# Antibody recognition of a DUF1416 domain

The target was a DUF1416 domain-containing protein from Actinomycetota, possibly a single domain of the full protein. Its site combined a face of β-strands with adjoining loops, mixing hydrophobic and charged side chains.

Target sequence: MAKEDAPSISGTVIRDGQPAGSVYVRLVGPSGEFVAEEYTQDDGVFSFHVAAGTWMIEARAAGAETAKQAVEVSSGEKTITVELQPA

Starting antibody Fv: VH: QVQLQQSGPGLVKPSQTLSLTCGISGDSVSSTRASWNWLRQSPSRGLEWLGRTDYRSIWFNDYAVSMKSRITINPDTSRNQFSLQLNSVTPEDTAVYYCARLDSRSEGVKILGFAVWGRGTLVTVSS VL: QSVLTQPPSASGTPGQRVTISCSGSSSNIGILAVNWYQQVPGKPPKLLIYYNDKRPSGVSDRFSGSKSGTSASLAISGLQSEDEADYYCEAFDPILFEFVFGGGTKLTVL

Predicted structure:
Amino acid sequence: MAKEDAPSISGTVIRDGQPAGSVYVRLVGPSGEFVAEEYTQDDGVFSFHVAAGTWMIEARAAGAETAKQAVEVSSGEKTITVELQPA
Amino acid sequence: QVQLQQSGPGLVKPSQTLSLTCGISGDSVSSTRASWNWLRQSPSRGLEWLGRTDYRSIWFNDYAVSMKSRITINPDTSRNQFSLQLNSVTPEDTAVYYCARLDSRSEGVKILGFAVWGRGTLVTVSS
Amino acid sequence: QSVLTQPPSASGTPGQRVTISCSGSSSNIGILAVNWYQQVPGKPPKLLIYYNDKRPSGVSDRFSGSKSGTSASLAISGLQSEDEADYYCEAFDPILFEFVFGGGTKLTVL
Repeated sequence: MAKEDAPSISGTVIRDGQPAGSVYVRLVGPSGEFVAEEYTQDDGVFSFHVAAGTWMIEARAAGAETAKQAVEVSSGEKTITVELQPA
Repeated sequence: QVQLQQSGPGLVKPSQTLSLTCGISGDSVSSTRASWNWLRQSPSRGLEWLGRTDYRSIWFNDYAVSMKSRITINPDTSRNQFSLQLNSVTPEDTAVYYCARLDSRSEGVKILGFAVWGRGTLVTVSS
Repeated sequence: QSVLTQPPSASGTPGQRVTISCSGSSSNIGILAVNWYQQVPGKPPKLLIYYNDKRPSGVSDRFSGSKSGTSASLAISGLQSEDEADYYCEAFDPILFEFVFGGGTKLTVL
């Protein structure tokens, strides 16, 4: 059985107060390197399985300013909200 | 073995566009296993990262904030290369310019740093 | 003016151990990884240490890296004349979303 406390980052991309689909969400690692990418559906949801540590999220969509934030993860699921602003 | 071959003019006049090209052998510019970076080095500012381009499902570009209004980095998949264009140059842009490869973590355990560099191109911005 | 601060010079005699420091912030070195580069005049930088303390294949185990708090250190044991070079630390800064470098340390082997 997989352990339930394996670290993860999950979240929702919000644009104009609503979940945003068609957003490319990238996980960037502790050395600034690309790690993984998800593309959101209309619910705006994304998820990454990670090791404990500090990671970065980079989200891009047409007509929006690129959103960037750091996320610290220790154990279990870390939940975030990513807000897109107009370009 | 991945190798990077730089080309471009060594002298550019102020207010013009600096344009450099980095050819790739042993890898693809569209590899999901790497990002393709431009850096520069000058006595006054040392090593500076300028920006990168990389591909997974679409092309992403990231640029240093100080360069963002003047810089463009473009991949060229047909020639397997990527370019740097820096507009409106001044003598402060005089530097040795480097292209460099940064490995992606998504392809297993990799060396995580700028492990492959071009030989460098001295660009002088002068009348 | 470098985001990361290094001493401008260091020196030692053959066989000695020398260390080169790199001082950053809680937002970069404090939470993210540090790399080190060696640069011989006229050549591009060469990756020497990555992810704080790991060596690429082909780099001598005389080179070691460490990190504590907001500072990192490169150590060179058994100093040799070919170690005479410039050394740079590097980290990703998540606030700038950029790679940042130290100003470099010129190592002289006496």

Binder residues are marked HC (heavy chain) or LC (light chain) and numbered sequentially along each chain; unmarked residues belong to the target. All structures and outcomes here are unverified predictions from a model, not measurements. Each variant was compared with the baseline, the best design up to that point.

## The heavy-chain loops and their neighbours

The first variant combined HC F60L and HC L112F. In CDR-H2, HC F60 had rested against Y24, R26, E58 and R60, while HC L112 in CDR-H3 met E33. Versus the baseline, this was predicted to be about as good a binder, and it was not adopted. The leucine retained only R26 and R60, and the phenylalanine still met E33. Hydrophobic contact along the arginine side chains may have sufficed here.

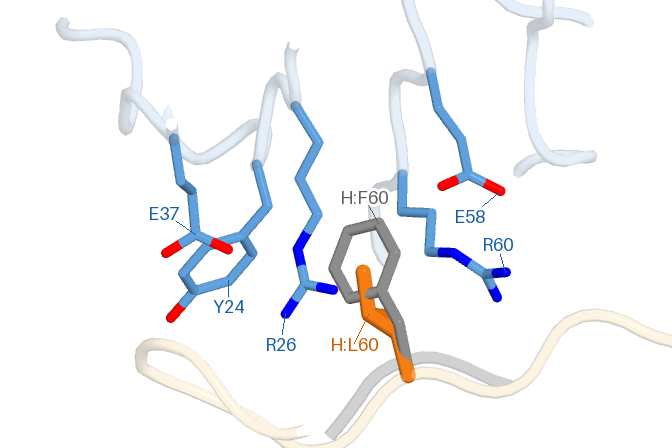
HC F60L beside Y24, R26, E37, E58 and R60, with the old side chain gray, the new one orange and target residues blue. Dashes in these pictures mark polar contacts in a single prediction; the text counts only contacts that most of the models share.

Next came HC R56E with HC R105K. HC R56 had touched R26, F34 and E37. HC R105 had lain against V35 and W55, formed a salt bridge with E33 and hydrogen-bonded to F34, backbone to backbone. The binder was expected to engage the target much as before, so the baseline stood. The glutamate kept F34 and E37, and the lysine touched only F34, suggesting that neither arginine was essential.

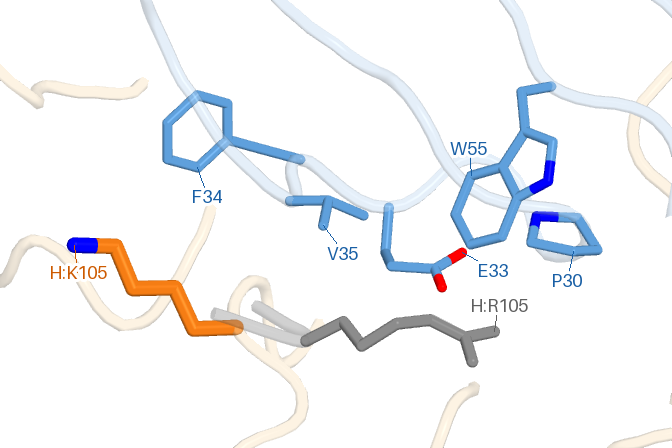
HC R105K with P30, E33, F34, V35 and W55.

The binder was then changed by HC S104E, at a serine touching F34, and LC F97Y, at a CDR-L3 ring lying across M56, E58 and K68. What followed was a predicted impairment of binding. The tyrosine added a hydrogen bond to E58, but the glutamate found no stable partner, and HC R105 lost its salt bridge, backbone bond and V35 contact. An acid near E33 may have unsettled CDR-H3, though the tyrosine could also have contributed.

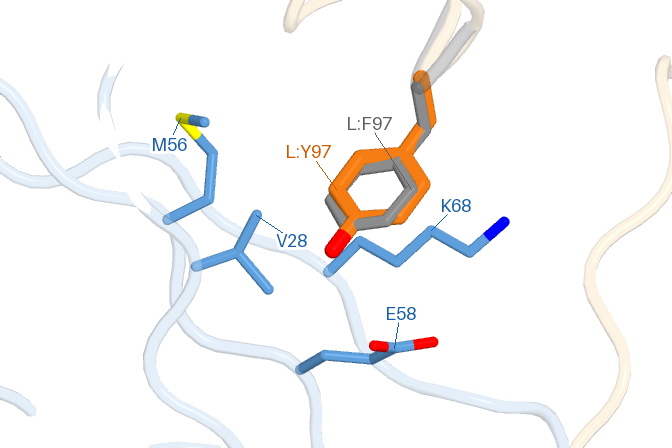
LC F97Y with V28, M56, E58 and K68.

HC F60D and LC F97Q replaced both phenylalanines flanking E58, one reaching Y24 and the arginines, the other M56 and K68. Against the baseline, this variant was predicted to be far weaker. It could not be placed reliably on the target, so its contacts were unknown. Exchanging broad rings for polar groups plausibly removed too much hydrophobic surface.

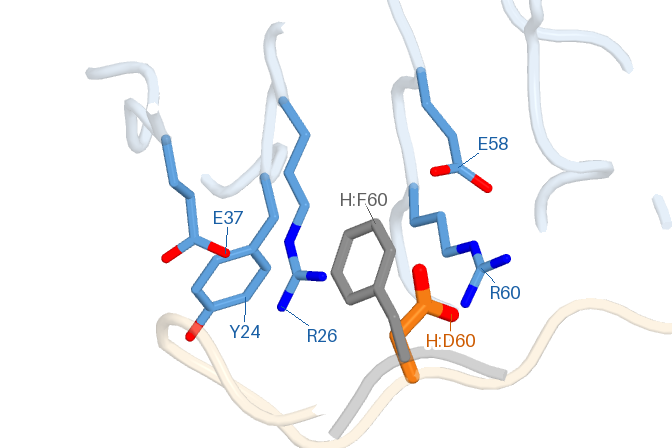
HC F60D, overlaid on the earlier design's pose, with Y24, R26, E37, E58 and R60.

HC F60Y added a hydroxyl to the ring over Y24 and R26, while HC S104L enlarged the residue beside F34. The modelled binder now bound less readily. The tyrosine left Y24 and E58 for F34 and a hydrogen bond to E37, and the leucine reached E33 as well as F34. HC D62 gained a salt bridge with R26, but the backbone bonds from HC I58 to R26 and HC R105 to F34 disappeared. Both loops may have been displaced.

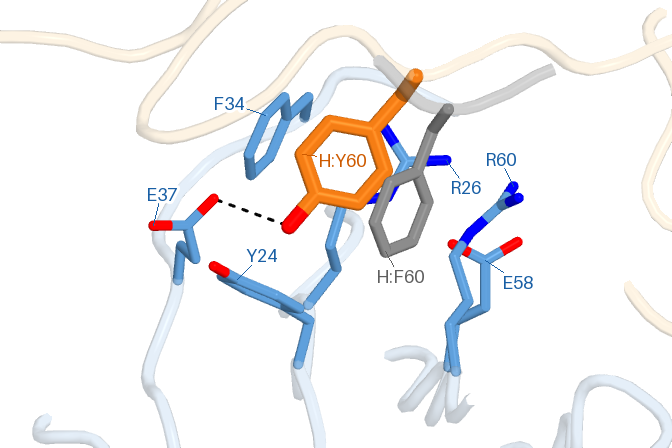
HC F60Y with Y24, R26, F34, E37, E58 and R60.

The same HC F60Y change was paired with HC L112G, which removed a side chain resting on E33. The computed effect on binding was again impairment. The glycine made no lasting contact, the tyrosine again turned to E37, and HC I58 again lost its backbone bond. The repetition suggested that tyrosine sat awkwardly here, although it was never tested alone.

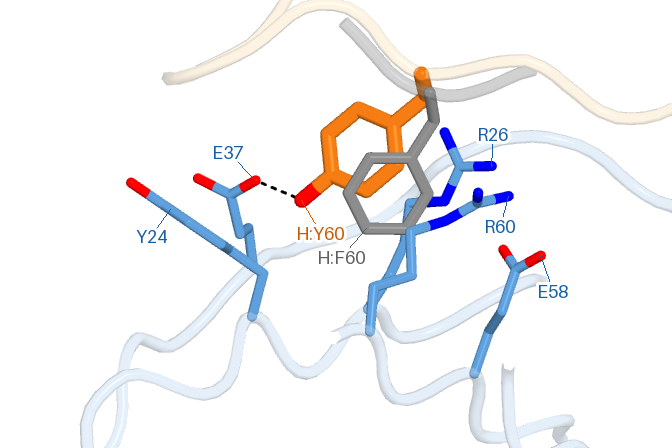
HC F60Y with Y24, R26, E37, E58 and R60.

## CDR-L3 and CDR-H2 on the strand face

LC F92Y and LC P94A altered CDR-L3, where the phenylalanine had touched G32 and M56 and the proline M56. Versus the baseline, this variant was predicted to be the stronger binder, and it became the new baseline. The tyrosine additionally reached V28, while the alanine only grazed M56 and A70. LC F97 gained Q69, and HC F60 lost E58. Removing the rigid proline may have let the loop settle better, but the changes were not separated.

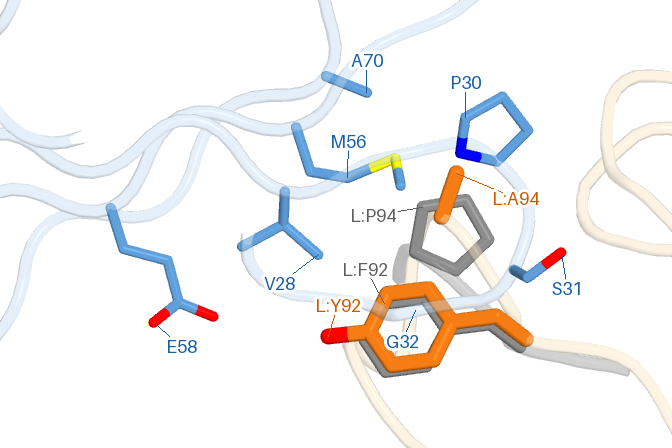
LC F92Y and LC P94A with V28, P30, S31, G32, M56, E58 and A70.

HC D54F and HC Y55V followed. The aspartate had formed a salt bridge with R26, which the tyrosine merely brushed. With these changes the binder was expected to bind far less readily, and no dependable binding geometry emerged. Depriving R26 of its counter-charge was a likely cause, though the tyrosine might also have supported the loop's shape.

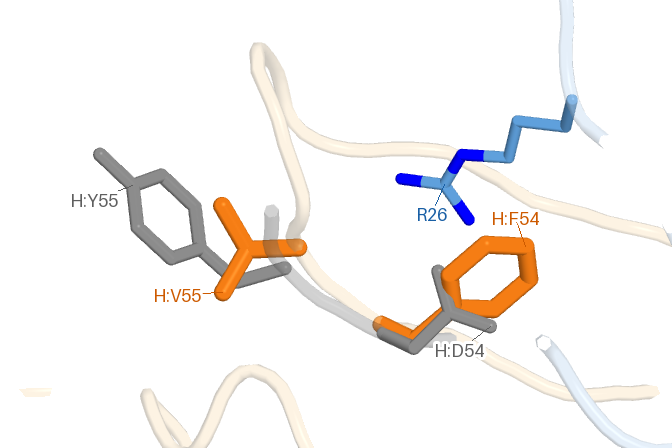
HC D54F and HC Y55V, overlaid on the earlier design's pose, with R26.

HC F60L returned alongside LC A94L, replacing the ring on Y24, R26 and R60 and the alanine near M56 and A70. A large impairment of binding was predicted. HC L60 kept only the arginines and LC L94 touched A70, while HC S57 lost contact with Y24 and LC F97 with E58. Since HC F60L had been tolerated earlier, bulk at LC position 94 was the likelier problem, or else the combination.

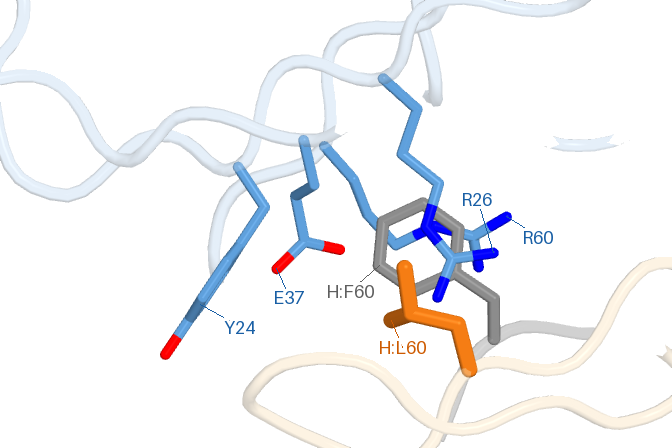
HC F60L with Y24, R26, E37 and R60.

HC S57A and LC Y92F each removed a hydroxyl. The serine had touched Y24 and hydrogen-bonded to E37; the tyrosine had met V28, G32 and M56. Predicted binding roughly equalled that of the baseline, which was retained. The alanine fell out of steady contact, but HC R56 formed a salt bridge with E37, perhaps compensating. The phenylalanine kept the tyrosine's partners, suggesting that the ring mattered more than its hydroxyl.

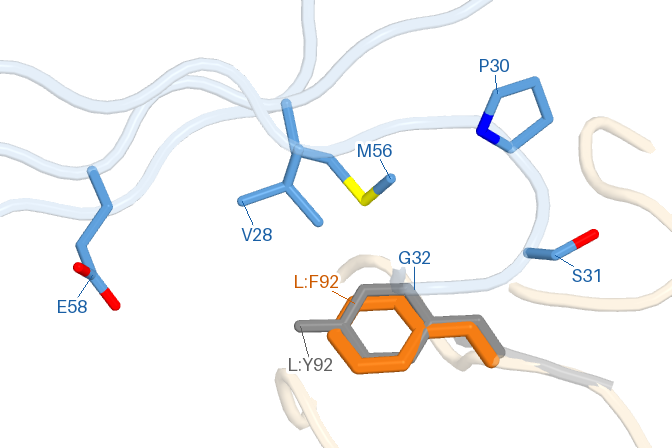
LC Y92F with V28, P30, S31, G32, M56 and E58.

HC S57G removed the same serine's side chain from Y24 and E37, and LC F97L replaced the ring spanning M56, E58, K68 and Q69. The modelled binder now bound much less readily. The glycine had no steady partner, the leucine held only K68, and HC R105 lost its salt bridge. With alanine tolerated at HC position 57, the missing ring seemed the likelier cause, although glycine could have loosened CDR-H2.

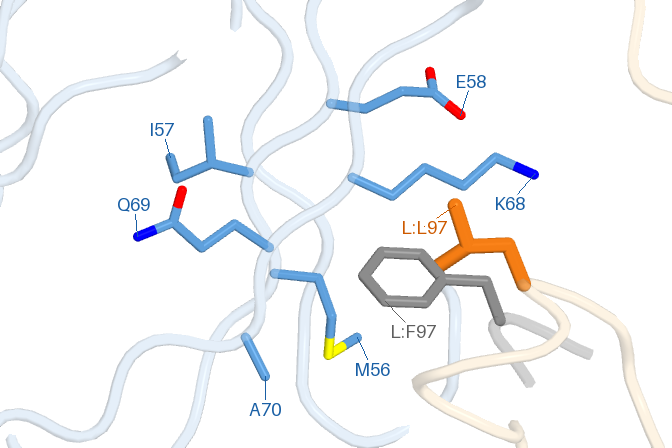
LC F97L with M56, I57, E58, K68, Q69 and A70.

The next changes were HC I58F, at a residue against Y24, and LC Y92K, at the ring over V28, G32 and M56. What followed in the model was a severe impairment of binding. The phenylalanine still met Y24, while the lysine kept G32 and M56 but lost V28. Such small differences explained little; burying a charge on a nonpolar patch may have been costly.

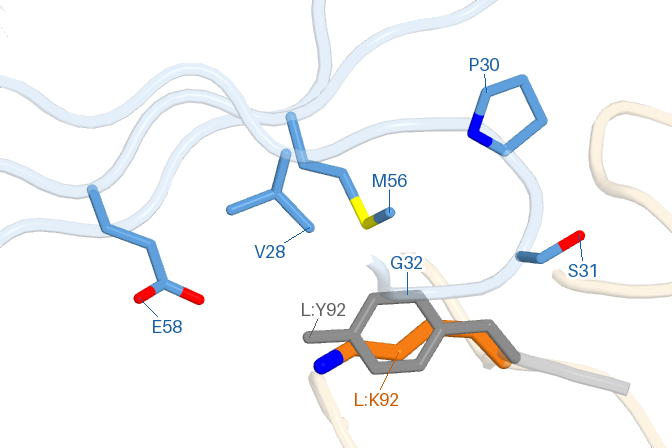
LC Y92K with V28, P30, S31, G32, M56 and E58.

## Around F34 and its flanks

HC R56F and HC R105P replaced the arginine touching R26 and F34 and the arginine engaging E33, F34 and V35. This variant was predicted to be about as good a binder as the baseline, which stayed. The phenylalanine met F34 and E37. The proline touched only E33, without the salt bridge or backbone bond, but HC S104 now hydrogen-bonded to the F34 backbone, possibly standing in.

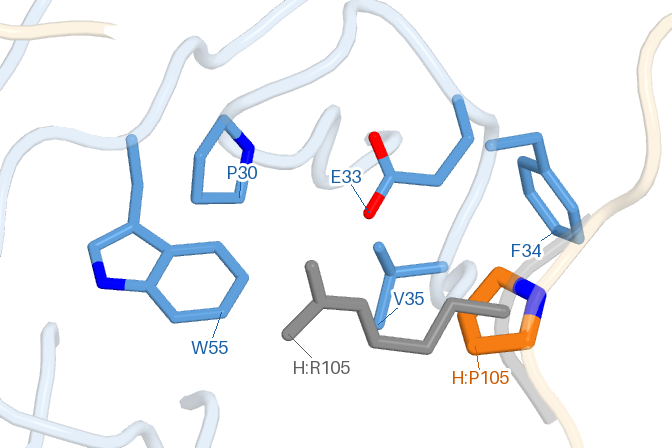
HC R105P with P30, E33, F34, V35 and W55.

HC R56H shortened the side chain beside R26 and F34, while HC F60W enlarged the ring on Y24, R26 and R60. The binder was now expected to bind more readily, and both changes entered the baseline. The histidine touched only F34, and the tryptophan kept its predecessor's partners. HC I58 reached R60, and HC D62 formed salt bridges that included R26, although HC R52 also drew near that like charge. The broader indole may have covered the arginines better, but its contribution was not isolated.

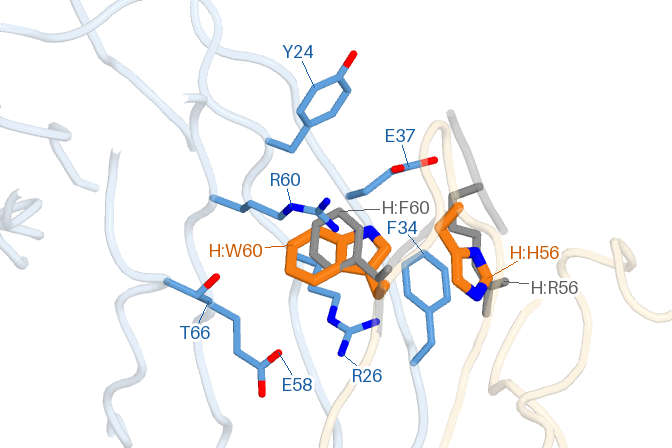
HC F60W and HC R56H with Y24, R26, F34, E37, E58, R60 and T66.

The binder was next changed by HC R105Y, at the arginine on E33, F34 and V35, and LC I31K, at a CDR-L1 residue touching T54. No net effect on binding was predicted, and neither was kept. The tyrosine preserved V35 and the backbone bond but lost E33. The lysine kept T54 and formed a salt bridge with E72. These effects may have cancelled, or exposed ion pairs may have been worth little.

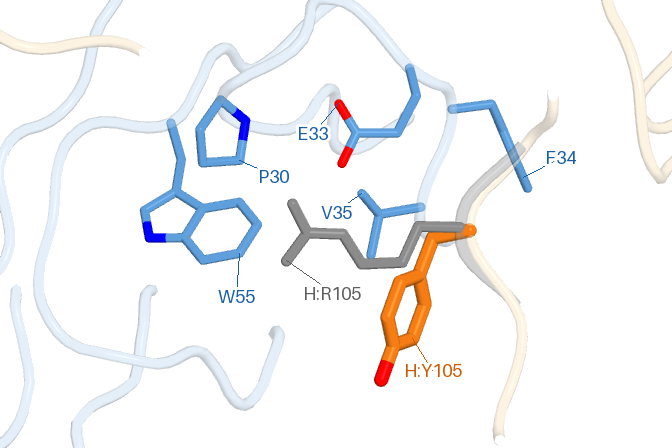
HC R105Y with P30, E33, F34, V35 and W55.

HC H56F and HC L112F placed phenylalanines where histidine had touched F34 and leucine E33. Versus the baseline, the variant was computed to bind about equally well and was set aside. Both contacts survived, HC F56 also reached E37, and HC W60 gained a hydrogen bond to E37. Both positions appeared to accept a phenyl ring without profiting from it.

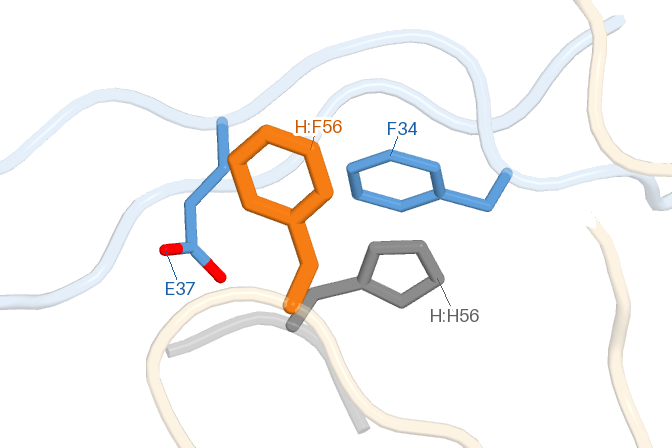
HC H56F with F34 and E37.

## The light chain over P30, G32 and M56

LC A33S altered a residue that lay against P30 and shared a backbone hydrogen bond with it, while LC Y92I replaced the ring on G32 and M56. The modelled binder then bound less readily. Both positions kept their partners, though HC L102 lost E33, so the contacts offered little explanation. A branched side chain may have fitted over the glycine less well than a flat ring.

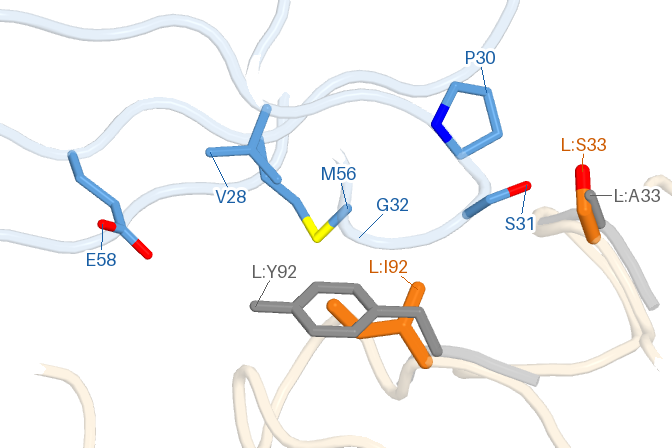
LC Y92I and LC A33S with V28, P30, S31, G32, M56 and E58.

LC Y92W enlarged that ring over G32 and M56, and LC F97Y added a hydroxyl to the one on M56, K68 and Q69. The predicted result was impaired binding. The tryptophan kept the same partners, while the tyrosine lost Q69 and hydrogen-bonded to E58, as it had in the earlier variant. That bond may not have repaid the cost of shedding water, or the indole may have been too large.

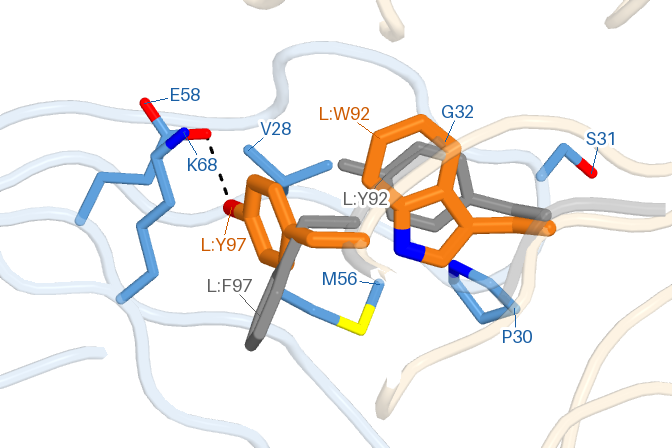
LC F97Y and LC Y92W with V28, P30, S31, G32, M56, E58 and K68.

## The assembled interface

The best design carried HC R56H, HC F60W, LC F92Y and LC P94A. It was predicted to bind far better than the starting antibody, with a confidently modelled interface.

Final sequence: VH: QVQLQQSGPGLVKPSQTLSLTCGISGDSVSSTRASWNWLRQSPSRGLEWLGRTDYHSIWWNDYAVSMKSRITINPDTSRNQFSLQLNSVTPEDTAVYYCARLDSRSEGVKILGFAVWGRGTLVTVSS VL: QSVLTQPPSASGTPGQRVTISCSGSSSNIGILAVNWYQQVPGKPPKLLIYYNDKRPSGVSDRFSGSKSGTSASLAISGLQSEDEADYYCEAYDAILFEFVFGGGTKLTVL

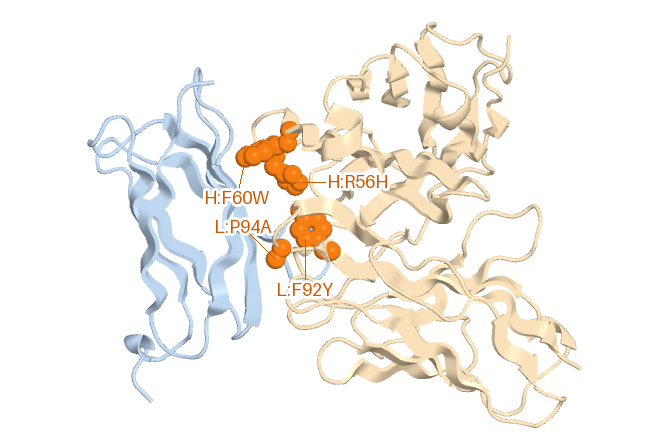
The whole final complex, with the target pale blue, the binder pale orange and side chains that differ from the start as orange spheres.

Because changes came in pairs, the preferences at single positions remained inferences. The predictions favored aromatic cover of the strand face: tryptophan at HC position 60 over Y24, R26 and R60, phenylalanine at LC position 97 over M56 and K68, and tyrosine or phenylalanine at LC position 92 over G32 and M56. They also favored keeping HC D54 opposite R26 and small residues at LC position 94 and HC position 104. HC positions 56 and 105 accepted varied chemistry, and HC position 112 took leucine or phenylalanine.

The predictions disfavored variants with aspartate or tyrosine at HC position 60, non-aromatic residues or tryptophan at LC position 92, any tested substitute for LC F97, leucine at LC position 94, or glycine at HC positions 57 and 112. Overall, they favored well-fitted rings and a counter-charge for R26 over additional polar bonds.